Improving a nanobody against a STAS/SEC14 domain-containing protein

The target is a STAS/SEC14 domain-containing protein from Hymenobacteraceae: MEQQVRLKKVFGDVFFTATRINNGSILYAQWFGVQSVETVKEGGYKMLDMIKEQPCAKLLNCNRNVVGSWDMALDWAESTWTPLMKEAGLRYLAQVLPSSFYATLTIESLIQHIGNDLEIRIFEDNEEAEAWLLSVGK

The starting nanobody, numbered sequentially rather than by an antibody scheme, is: QVQLQESGGGLVQAGGSLRLSCKASGISLRGSATTWYRQAPGKERELVALILFLNMTATVDSVKGRFTISRDNVQNTVYLEMNNLKPEDTAVYYCNAVGYSNADQYWGQGTQVTVSS

Computed backbone of the complex, before any changes:
């Protein structure tokens, strides 16, 4: 049985879910609706807590259902969240982005990870993201 | 009004270095995928380097190890550090930005880089 973490805004709207999949080897996170610095930090720290409680080197992070801008928390994500996740053992991050972004960007096949100990790739859909995560690492 | 302004191009001898800048107004580059492209005379425009959120960066193989892309969020500027320049790097270099949220796309007018033997 799948155990899913759900985080809710004050009035009950779910803004974030996280579930361990593939026998706990992949953390699957999804974001929904309008995000703020507070909701991104809350979900980001929840992911960190989950990895610390049960180590997981692979994250599938899905923004397909995000509404509006989410760039307001990127300074925090780059300066604080990413280093903490790497320290806790994250090694592979598959970032799924909305189809409209991917179709406009025209990034041909030049989606390569570049990073110290953390490989990050972007994907248009969750199936491709999961397939990549299953193909990498140990 | 959104504008991307490239600068830092010029004439340089082979083996030399240049730093290109792409300064944005009217859009936040931290909220955008920012790409340097180049176009040599008579050739197709080609991707050179890319920077995304979380400092994700990529470069094409022909410039790997020689070119480095970076972003300064305070200055709202993306840089391309070009080292060990070769005559085949001669081109007009363009900055491109695509917003993550609404996929709006913007181009600069380009800056000329000329590498002589």
């Amino acid at each position: 049985m799948e155990q899913q973490v759900r985080l809710k805004k004050v009035f009950g709207d779910v803004f974030f879910t996280a579930t361990r999949i593939n026998n706990g080897s992949i953390l699957y996170a999804q974001w929904f609706g309008v995000q703020s610095v507070e909701t991104v930090k809350e979900g980001g720290y929840k992911m960190l807590d989950m990895i610390k409680e049960q180590p997981c080197a692979k994250l599938l992070n899905c923004n397909r259902n995000v509404v509006g801008s989410w760039d307001m928390a990127l300074d925090w994500a780059e300066s604080t969240w990413t280093p903490l996740m790497k320290e806790a053992g994250l090694r592979y991050l598959a970032q799924v982005l909305p189809s409209s972004f991917y179709a406009t960007l025209t990034i041909e096949s030049l989606i390569q990870h570049i990073g110290n100990d953390l490989e990050i790739r972007i994907f248009e859909d969750n199936e491709e993201a999961e397939a990549w995560l299953l193909s990498v690492g140990k | 009004q959104v504008q991307l302004q490239e600068s830092g191009g010029g004439l340089v001898q082979a083996g030399g270095s240049l730093r290109l800048s792409c300064k944005a107004s009217g859009i936040s580059l931290r909220g955008s995928a920012t790409t340097w492209y180049r176009q040599a005379p008579g050739k197709e425009r080609e991707l050179v380097a890319l920077i995304l959120f979380l400092n994700m960066t990529a470069t094409v193989d022909s410039v790997k190890g020689r070119f480095t892309i970076s972003r300064d969020n305070v200055q709202n500027t993306v840089y391309l550090e070009m080292n060990n320049l070769k005559p085949e790097d001669t081109a007009v270099y363009y900055c491109n930005a695509v917003g993550y949220s609404n996929a709006d796309q913007y181009w600069g007018q380009g800056t000329q880089v000329t590498v002589s033997s």

All structures and binding outcomes here are computed, and none is measured.

Round 1 makes M56K+T57Y in the binder's CDR2 loop. Met56 rests against the target's Ile120 and Ile122, while Thr57 only grazes Gln112 and Ile114. What the pair does to predicted binding is weaken it greatly. The variant cannot be placed reliably on the target, so its contacts are unknown. A charged lysine probably suits the isoleucine surface poorly, although the bulky tyrosine may also contribute. The starting design remains the parent sequence, the best so far and the basis for new substitutions.

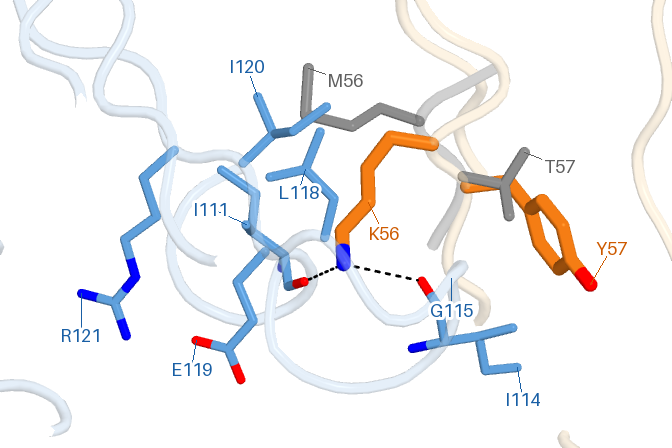
M56K+T57Y is shown with old side chains in gray, new ones in orange and target residues, including Ile114 and Ile120, in blue. Throughout, dashed lines are the polar contacts of just the one model drawn; the text counts only contacts that most of the models share.

Round 2 makes G31R+A103G. In CDR1, Gly31 lightly brushes target Asp71, and in CDR3, Ala103 lies against target Ser100 and Thr104. The modelled interaction between the target and this variant is essentially unaffected. Arg31 reaches target Asp71 and Met72 and hydrogen bonds to the Met72 backbone. However, Gly103 keeps little contact, and binder Ala33 and Val98 leave target Phe101. Gains and losses plausibly cancel, and the parent sequence stays.

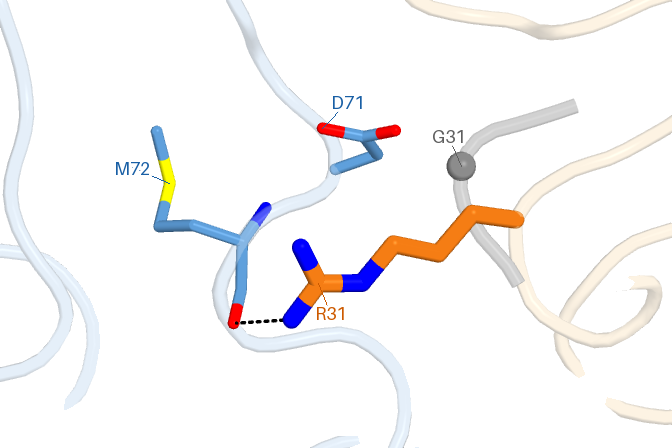
G31R is shown beside target Asp71 and Met72.

Round 3 makes L52M+Y100F. Binder Leu52, in CDR2, touches target Ile122, and Tyr100, in CDR3, lies against target Trp70 and Phe101. Should these substitutions be made, recognition of the target is predicted to deteriorate. Met52 adds contact with Phe101, but both Phe100 and the binder's Phe53 lose Trp70. The tyrosine hydroxyl may help position this aromatic cluster, or methionine may disturb it. Neither substitution is kept.

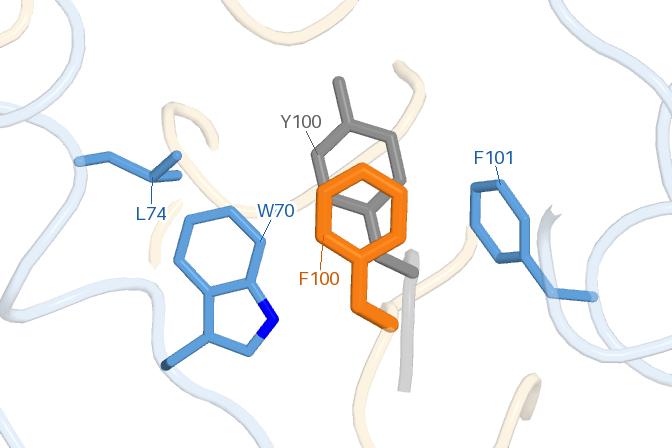
Y100F is shown with target Trp70, Leu74 and Phe101.

Round 4 makes F53W+N55A in CDR2. Phe53 sits among the target's Trp70, Leu74, Gln95 and Leu97, whereas Asn55 just reaches Glu78. Introduced into this binder, the pair is a setback for predicted binding. No dependable bound structure emerges. Tryptophan may be too large for the space that phenylalanine fills, though its effect cannot be separated from that of the alanine. The parent sequence is unchanged.

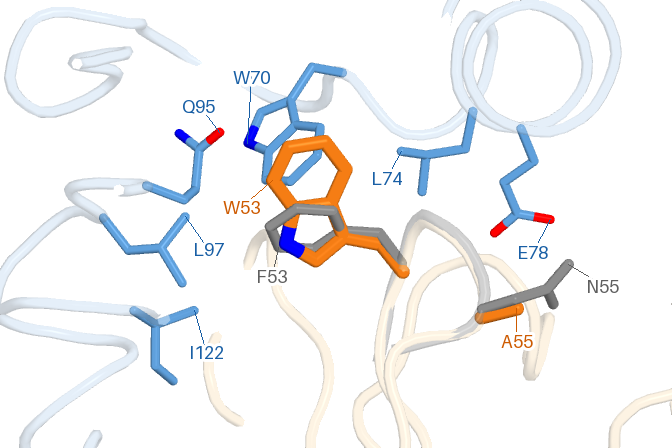
F53W+N55A is shown with target Trp70, Leu74, Glu78, Gln95 and Leu97.

Round 5 makes R30L+N55Q+Q105K, a substitution in each CDR. Binder Arg30 forms a salt bridge with target Asp75, while Asn55 and Gln105 skim target Glu78 and Thr104, respectively. Given these substitutions, the model would expect binding that is improved. Leu30 lies against Leu74 as well as Asp75, Gln55 hydrogen bonds to Glu78, and Lys105 makes no lasting contact. Elsewhere, binder Asn73 gains a hydrogen bond to Glu78, and Tyr100 and Ser101 engage target Asp71, although Leu52 and Val98 lose some packing. Nonpolar contact at position 30 and the longer reach of glutamine are plausible causes, but neither is tested alone. This variant becomes the parent sequence.

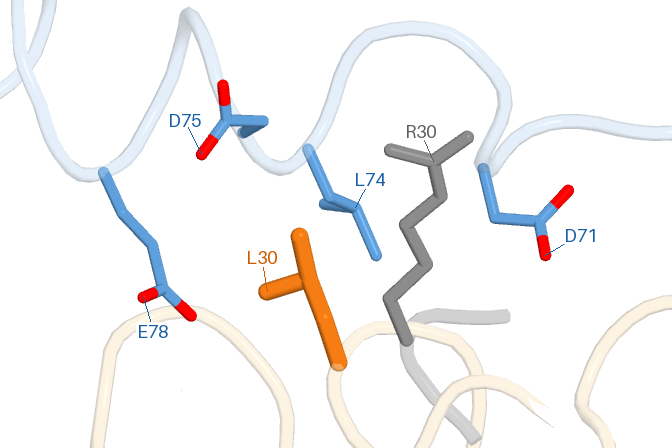
R30L is shown with target Asp71, Leu74, Asp75 and Glu78.

Round 6 makes G31H+L52T+F53L. Gly31 grazes target Asp71, Leu52 now touches target Ile111, and Phe53 occupies its pocket, which now includes target Ile122. What these substitutions do to computed binding is weaken it severely. The model finds no convincing arrangement for the complex. Shrinking adjacent hydrophobic residues probably leaves the pocket underfilled, while the part played by histidine is unknown. The variant is dropped.

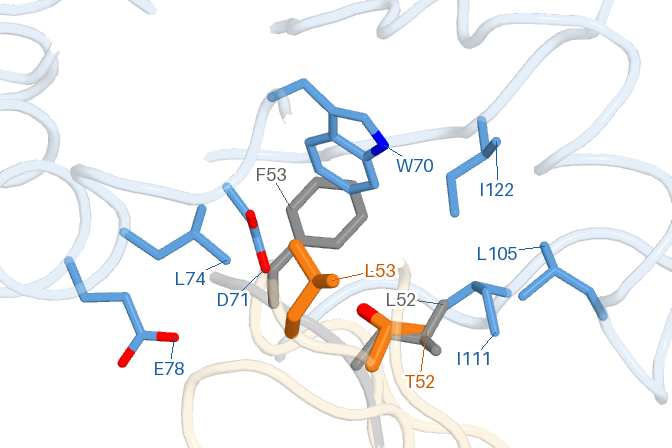
F53L+L52T is overlaid on the earlier design's pose, with target Trp70, Leu74, Ile111 and Ile122.

Round 7 makes F53I+A58S in CDR2. Phe53 contacts target Trp70, Leu74, Gln95, Leu97 and Ile122, and Ala58 has only marginal contact with target Ile107. The predicted interaction between the target and this variant suffers. Ile53 no longer reaches Leu97 or Ile122, and binder Ser101 loses its hydrogen bonds to target Ser69 and Asp71. Ser58 bonds to the backbone of target Leu110, and CDR3 gains packing on Phe101 and Thr104, but this apparently does not compensate. Isoleucine seems unable to span the pocket as a ring does. The parent sequence stays.

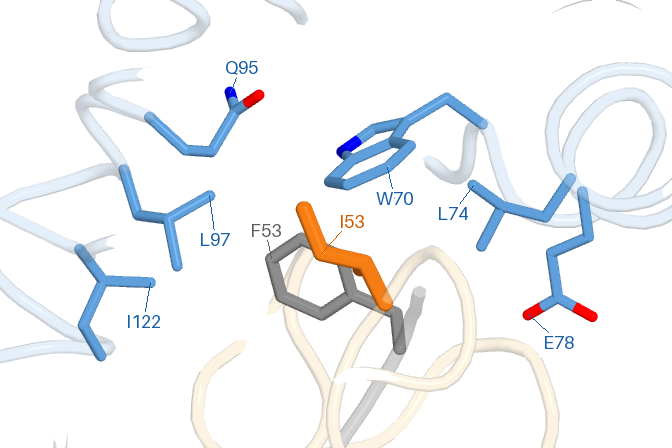
F53I is shown with target Trp70, Leu74, Gln95, Leu97 and Ile122.

Round 8 makes G31R+L54T+S101R. Gly31 brushes target Asp71, and Ser101 hydrogen bonds to target Ser69 and Asp71. Leu54, in CDR2, nestles against target Ala77, Glu78 and Ile120, with a backbone hydrogen bond to Glu78. Should these substitutions be made, recognition is expected to deteriorate sharply. There is no trustworthy complex to inspect. Threonine offers less hydrophobic surface than leucine, and arginine may not fit where the small serine bonds. The variant is not carried forward.

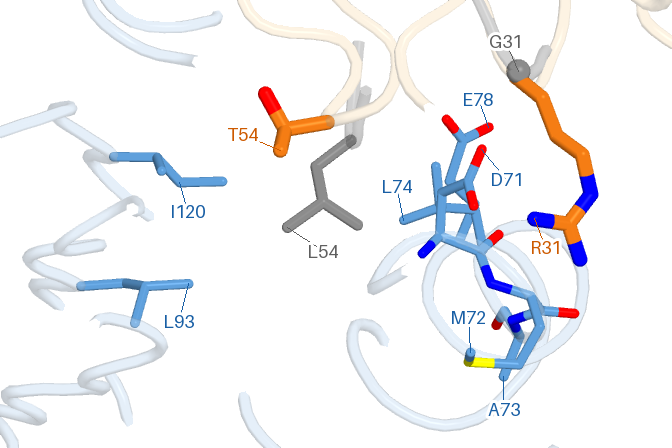
L54T+G31R is overlaid on the earlier design's pose, with target Asp71, Met72, Glu78 and Ile120.

Round 9 applies G31R+A103G to the current parent sequence. Gly31 still grazes target Asp71, and Ala103 has no persistent target contact. Introduced into this binder, the pair is an improvement for predicted binding. Arg31 lies along target Asp71 and Met72 and hydrogen bonds to the Asp71 backbone, while Gly103 makes no stable contact. Arginine is the likelier contributor, since its positive charge suits this acidic loop. In round 2 the same pair sacrificed packing by Ala103, but here there is none to lose, which may explain the difference. The variant becomes the parent sequence.

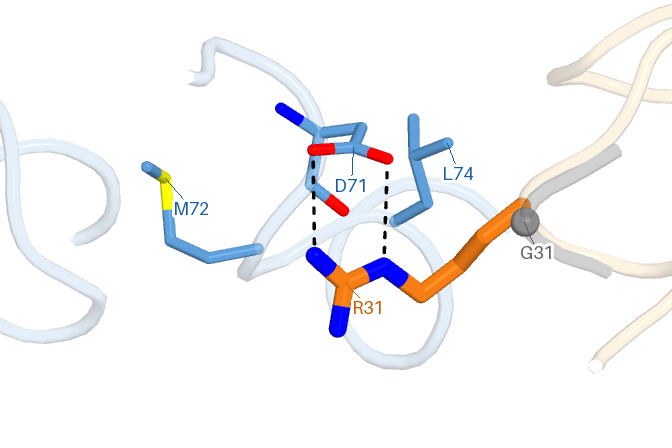
G31R is shown with target Asp71, Met72 and Leu74.

Round 10 makes L54V+Q55D. Binder Leu54 contacts target Ala77, Glu78 and Ile120, and Gln55 rests on Glu78, with a backbone hydrogen bond to it. Given this pair, the model would expect binding that is greatly diminished. The variant's position on the target is uncertain. Aspartate would put a negative charge beside Glu78, and valine would shorten the hydrophobic reach, so both may hurt. Neither is kept.

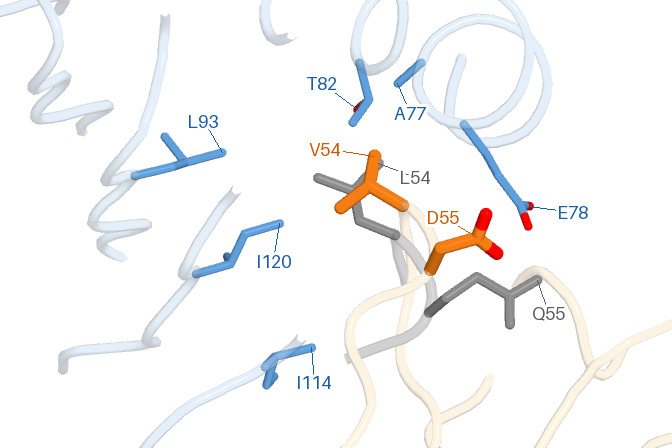
L54V+Q55D is shown with target Ala77, Glu78 and Ile120.

Round 11 makes R31M+L50M+L54I. Arg31 holds target Asp71 and Met72, Leu50 in CDR2 skims target Ile107, and Leu54 meets target Ala77, Glu78 and Ile120. What this set does to predicted binding is weaken it markedly. Met31 keeps only packing against Asp71, and Ile54 keeps only packing against Glu78, with the hydrogen bonds gone at both positions. Binder Leu30 also leaves target Leu74. These losses probably outweigh the new contact between Met50 and target Leu110. The parent sequence stands.

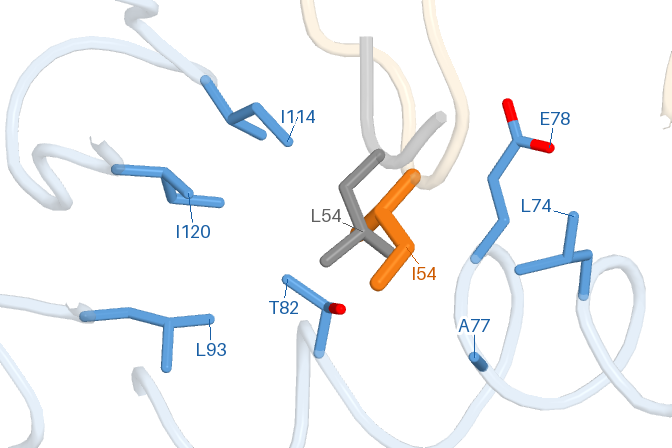
L54I is shown with target Leu74, Ala77, Glu78 and Ile120.

Round 12 makes L30I+T57R+Y100G. Leu30 touches target Leu74 and Asp75, Thr57 lies at the fringe of target Leu110, Ile111 and Gln112, and Tyr100 covers target Trp70, Asp71, Leu74 and Phe101. The computed interaction between the target and this variant suffers heavily. Ile30 retains its neighbors and adds Glu78, and Arg57 remains peripheral. Gly100 scarcely reaches the target, and binder Ser101 loses its bond to Asp71. Removal of the tyrosine ring is the likeliest cause, and the variant is dropped.

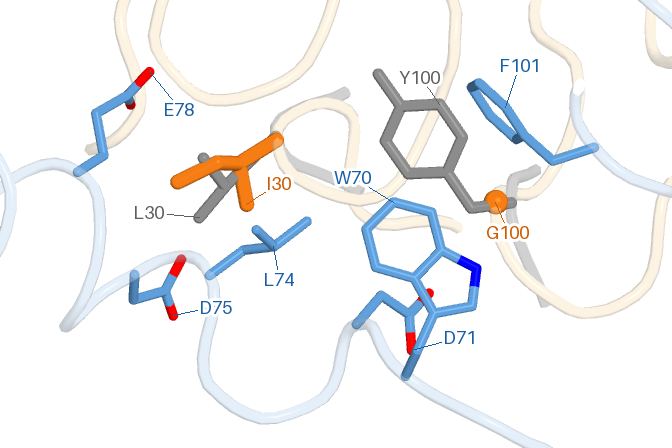
L30I+Y100G is shown with target Trp70, Asp71, Leu74, Asp75 and Phe101.

Round 13 makes L30R+L52F+Q55N, which returns positions 30 and 55 to their starting residues. Leu30 lies on target Leu74 and Asp75, Leu52 grazes target Leu105 and Ile122, and Gln55 engages target Glu78. Should these substitutions be made, recognition is predicted to deteriorate greatly. Arg30 forms salt bridges with Asp75 and Glu78, and Phe52 contacts target Leu97, Phe101, Leu105 and Ile122. Yet Asn55 hardly reaches Glu78, and binder Asn73 and Ser101 lose hydrogen bonds to Glu78 and Ser69, respectively. The larger side chains may gain their contacts by displacing better ones. The parent sequence stays.

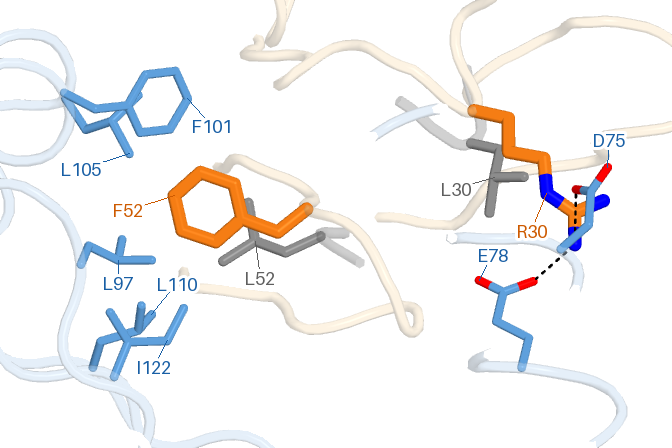
L52F+L30R is shown with target Asp75, Glu78, Leu97, Phe101, Leu105 and Ile122.

Round 14 makes L50R+L54I. Binder Leu50 brushes target Ile107, and Leu54 sits against target Ala77, Glu78 and Ile120. Introduced into this binder, the pair is a setback for modelled binding. Arg50 only skims target Leu105 and Thr106. Ile54 keeps the backbone hydrogen bond and the Ile120 contact, but trades packing on Ala77 and Glu78 for Thr82. Branching close to the backbone may fit this site poorly, and an unpaired charge at position 50 could add to the cost. Neither substitution is retained.

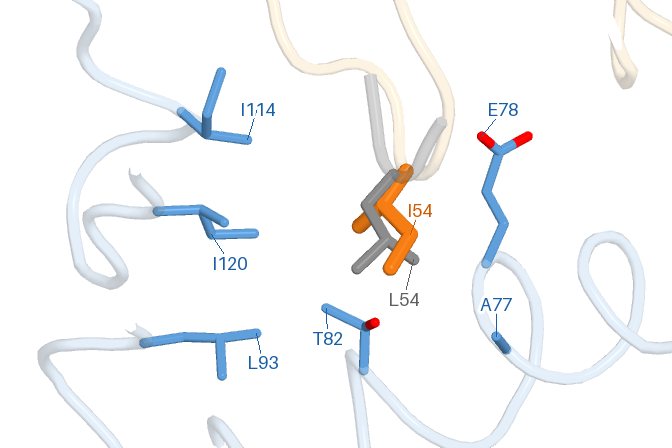
L54I is shown with target Ala77, Glu78, Thr82 and Ile120.

Round 15 makes L30F+L54T+T57V. Leu30 contacts target Leu74 and Asp75, Leu54 contacts target Ala77, Glu78 and Ile120, and Thr57 lightly touches target Leu110 through Gln112. Given these substitutions, the model would expect binding that is much diminished. No bound arrangement is well supported. As in round 8, a short polar residue at position 54 is a likely culprit, though phenylalanine might also crowd the target helix. The parent sequence is unchanged.

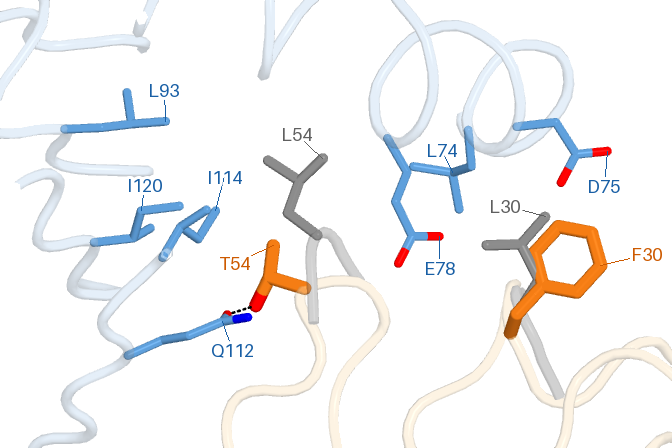
L54T+L30F is shown with target Leu74, Asp75, Glu78 and Ile120.

Round 16 makes L54R+Y100K. Binder Leu54 spans target Ala77, Glu78 and Ile120, and Tyr100 rests on target Trp70, Asp71, Leu74 and Phe101. What the pair does to predicted binding is weaken it drastically. The model cannot settle on a complex. Although each site has an acidic residue nearby, both seem to depend on hydrophobic packing that flexible, charged side chains supply poorly. The variant is dropped.

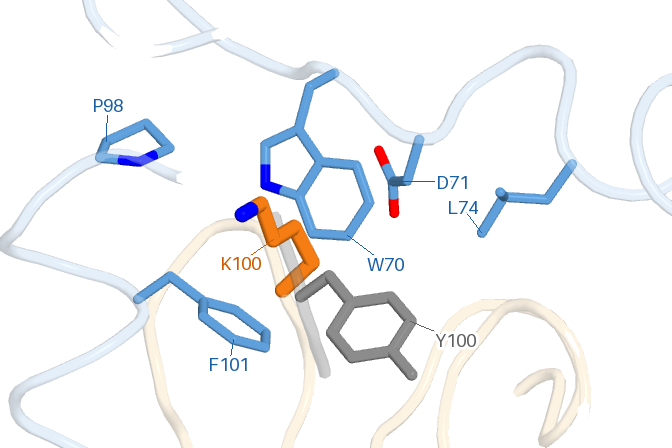
Y100K is overlaid on the earlier design's pose, with target Trp70, Asp71, Leu74 and Phe101.

The best design overall comes from round 9 and carries R30L+G31R+N55Q+A103G+Q105K. It is predicted to bind far better than the starting nanobody, with moderate confidence in the modelled interface.

Its sequence is: QVQLQESGGGLVQAGGSLRLSCKASGISLLRSATTWYRQAPGKERELVALILFLQMTATVDSVKGRFTISRDNVQNTVYLEMNNLKPEDTAVYYCNAVGYSNGDKYWGQGTQVTVSS

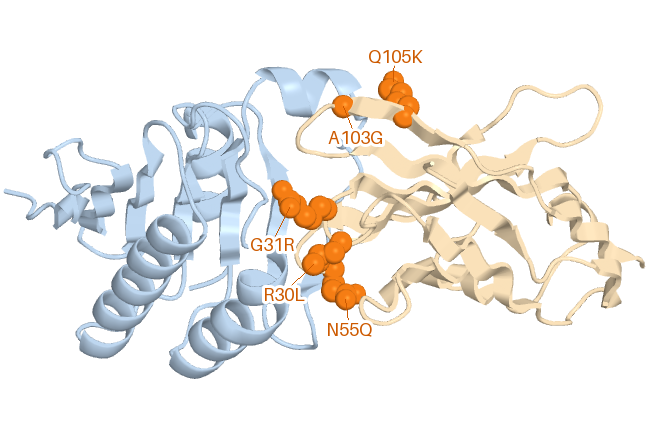
The final complex is shown with the target in pale blue, the binder in pale orange and the side chains that differ from the start as orange spheres.

The predictions favor a hydrophobic center built on binder positions 53, 54 and 100. Phenylalanine at 53 spans the pocket from target Trp70 to Ile122, leucine at 54 reaches target Ala77 and Ile120, and tyrosine at 100 covers target Trp70 and Phe101. Binder Leu30 and Met56 extend this nonpolar surface. Around it, the favored side chains complement the target's acidic residues: binder Arg31 and Ser101 hydrogen bond to the Asp71 loop, while Gln55 and the framework residues Arg71 and Asn73 surround Glu78.

The predictions disfavor resizing Phe53, replacing Tyr100, putting a beta-branched or charged residue at 54, or placing an acid at 55 or a lysine at 56. No variant altering Leu52 or Thr57 helps either. Because substitutions always come in groups, these preferences remain inferences. Taken together, they favor preserving the shape of the hydrophobic center and adding polar contacts at its edge only where the existing hydrogen bonds survive.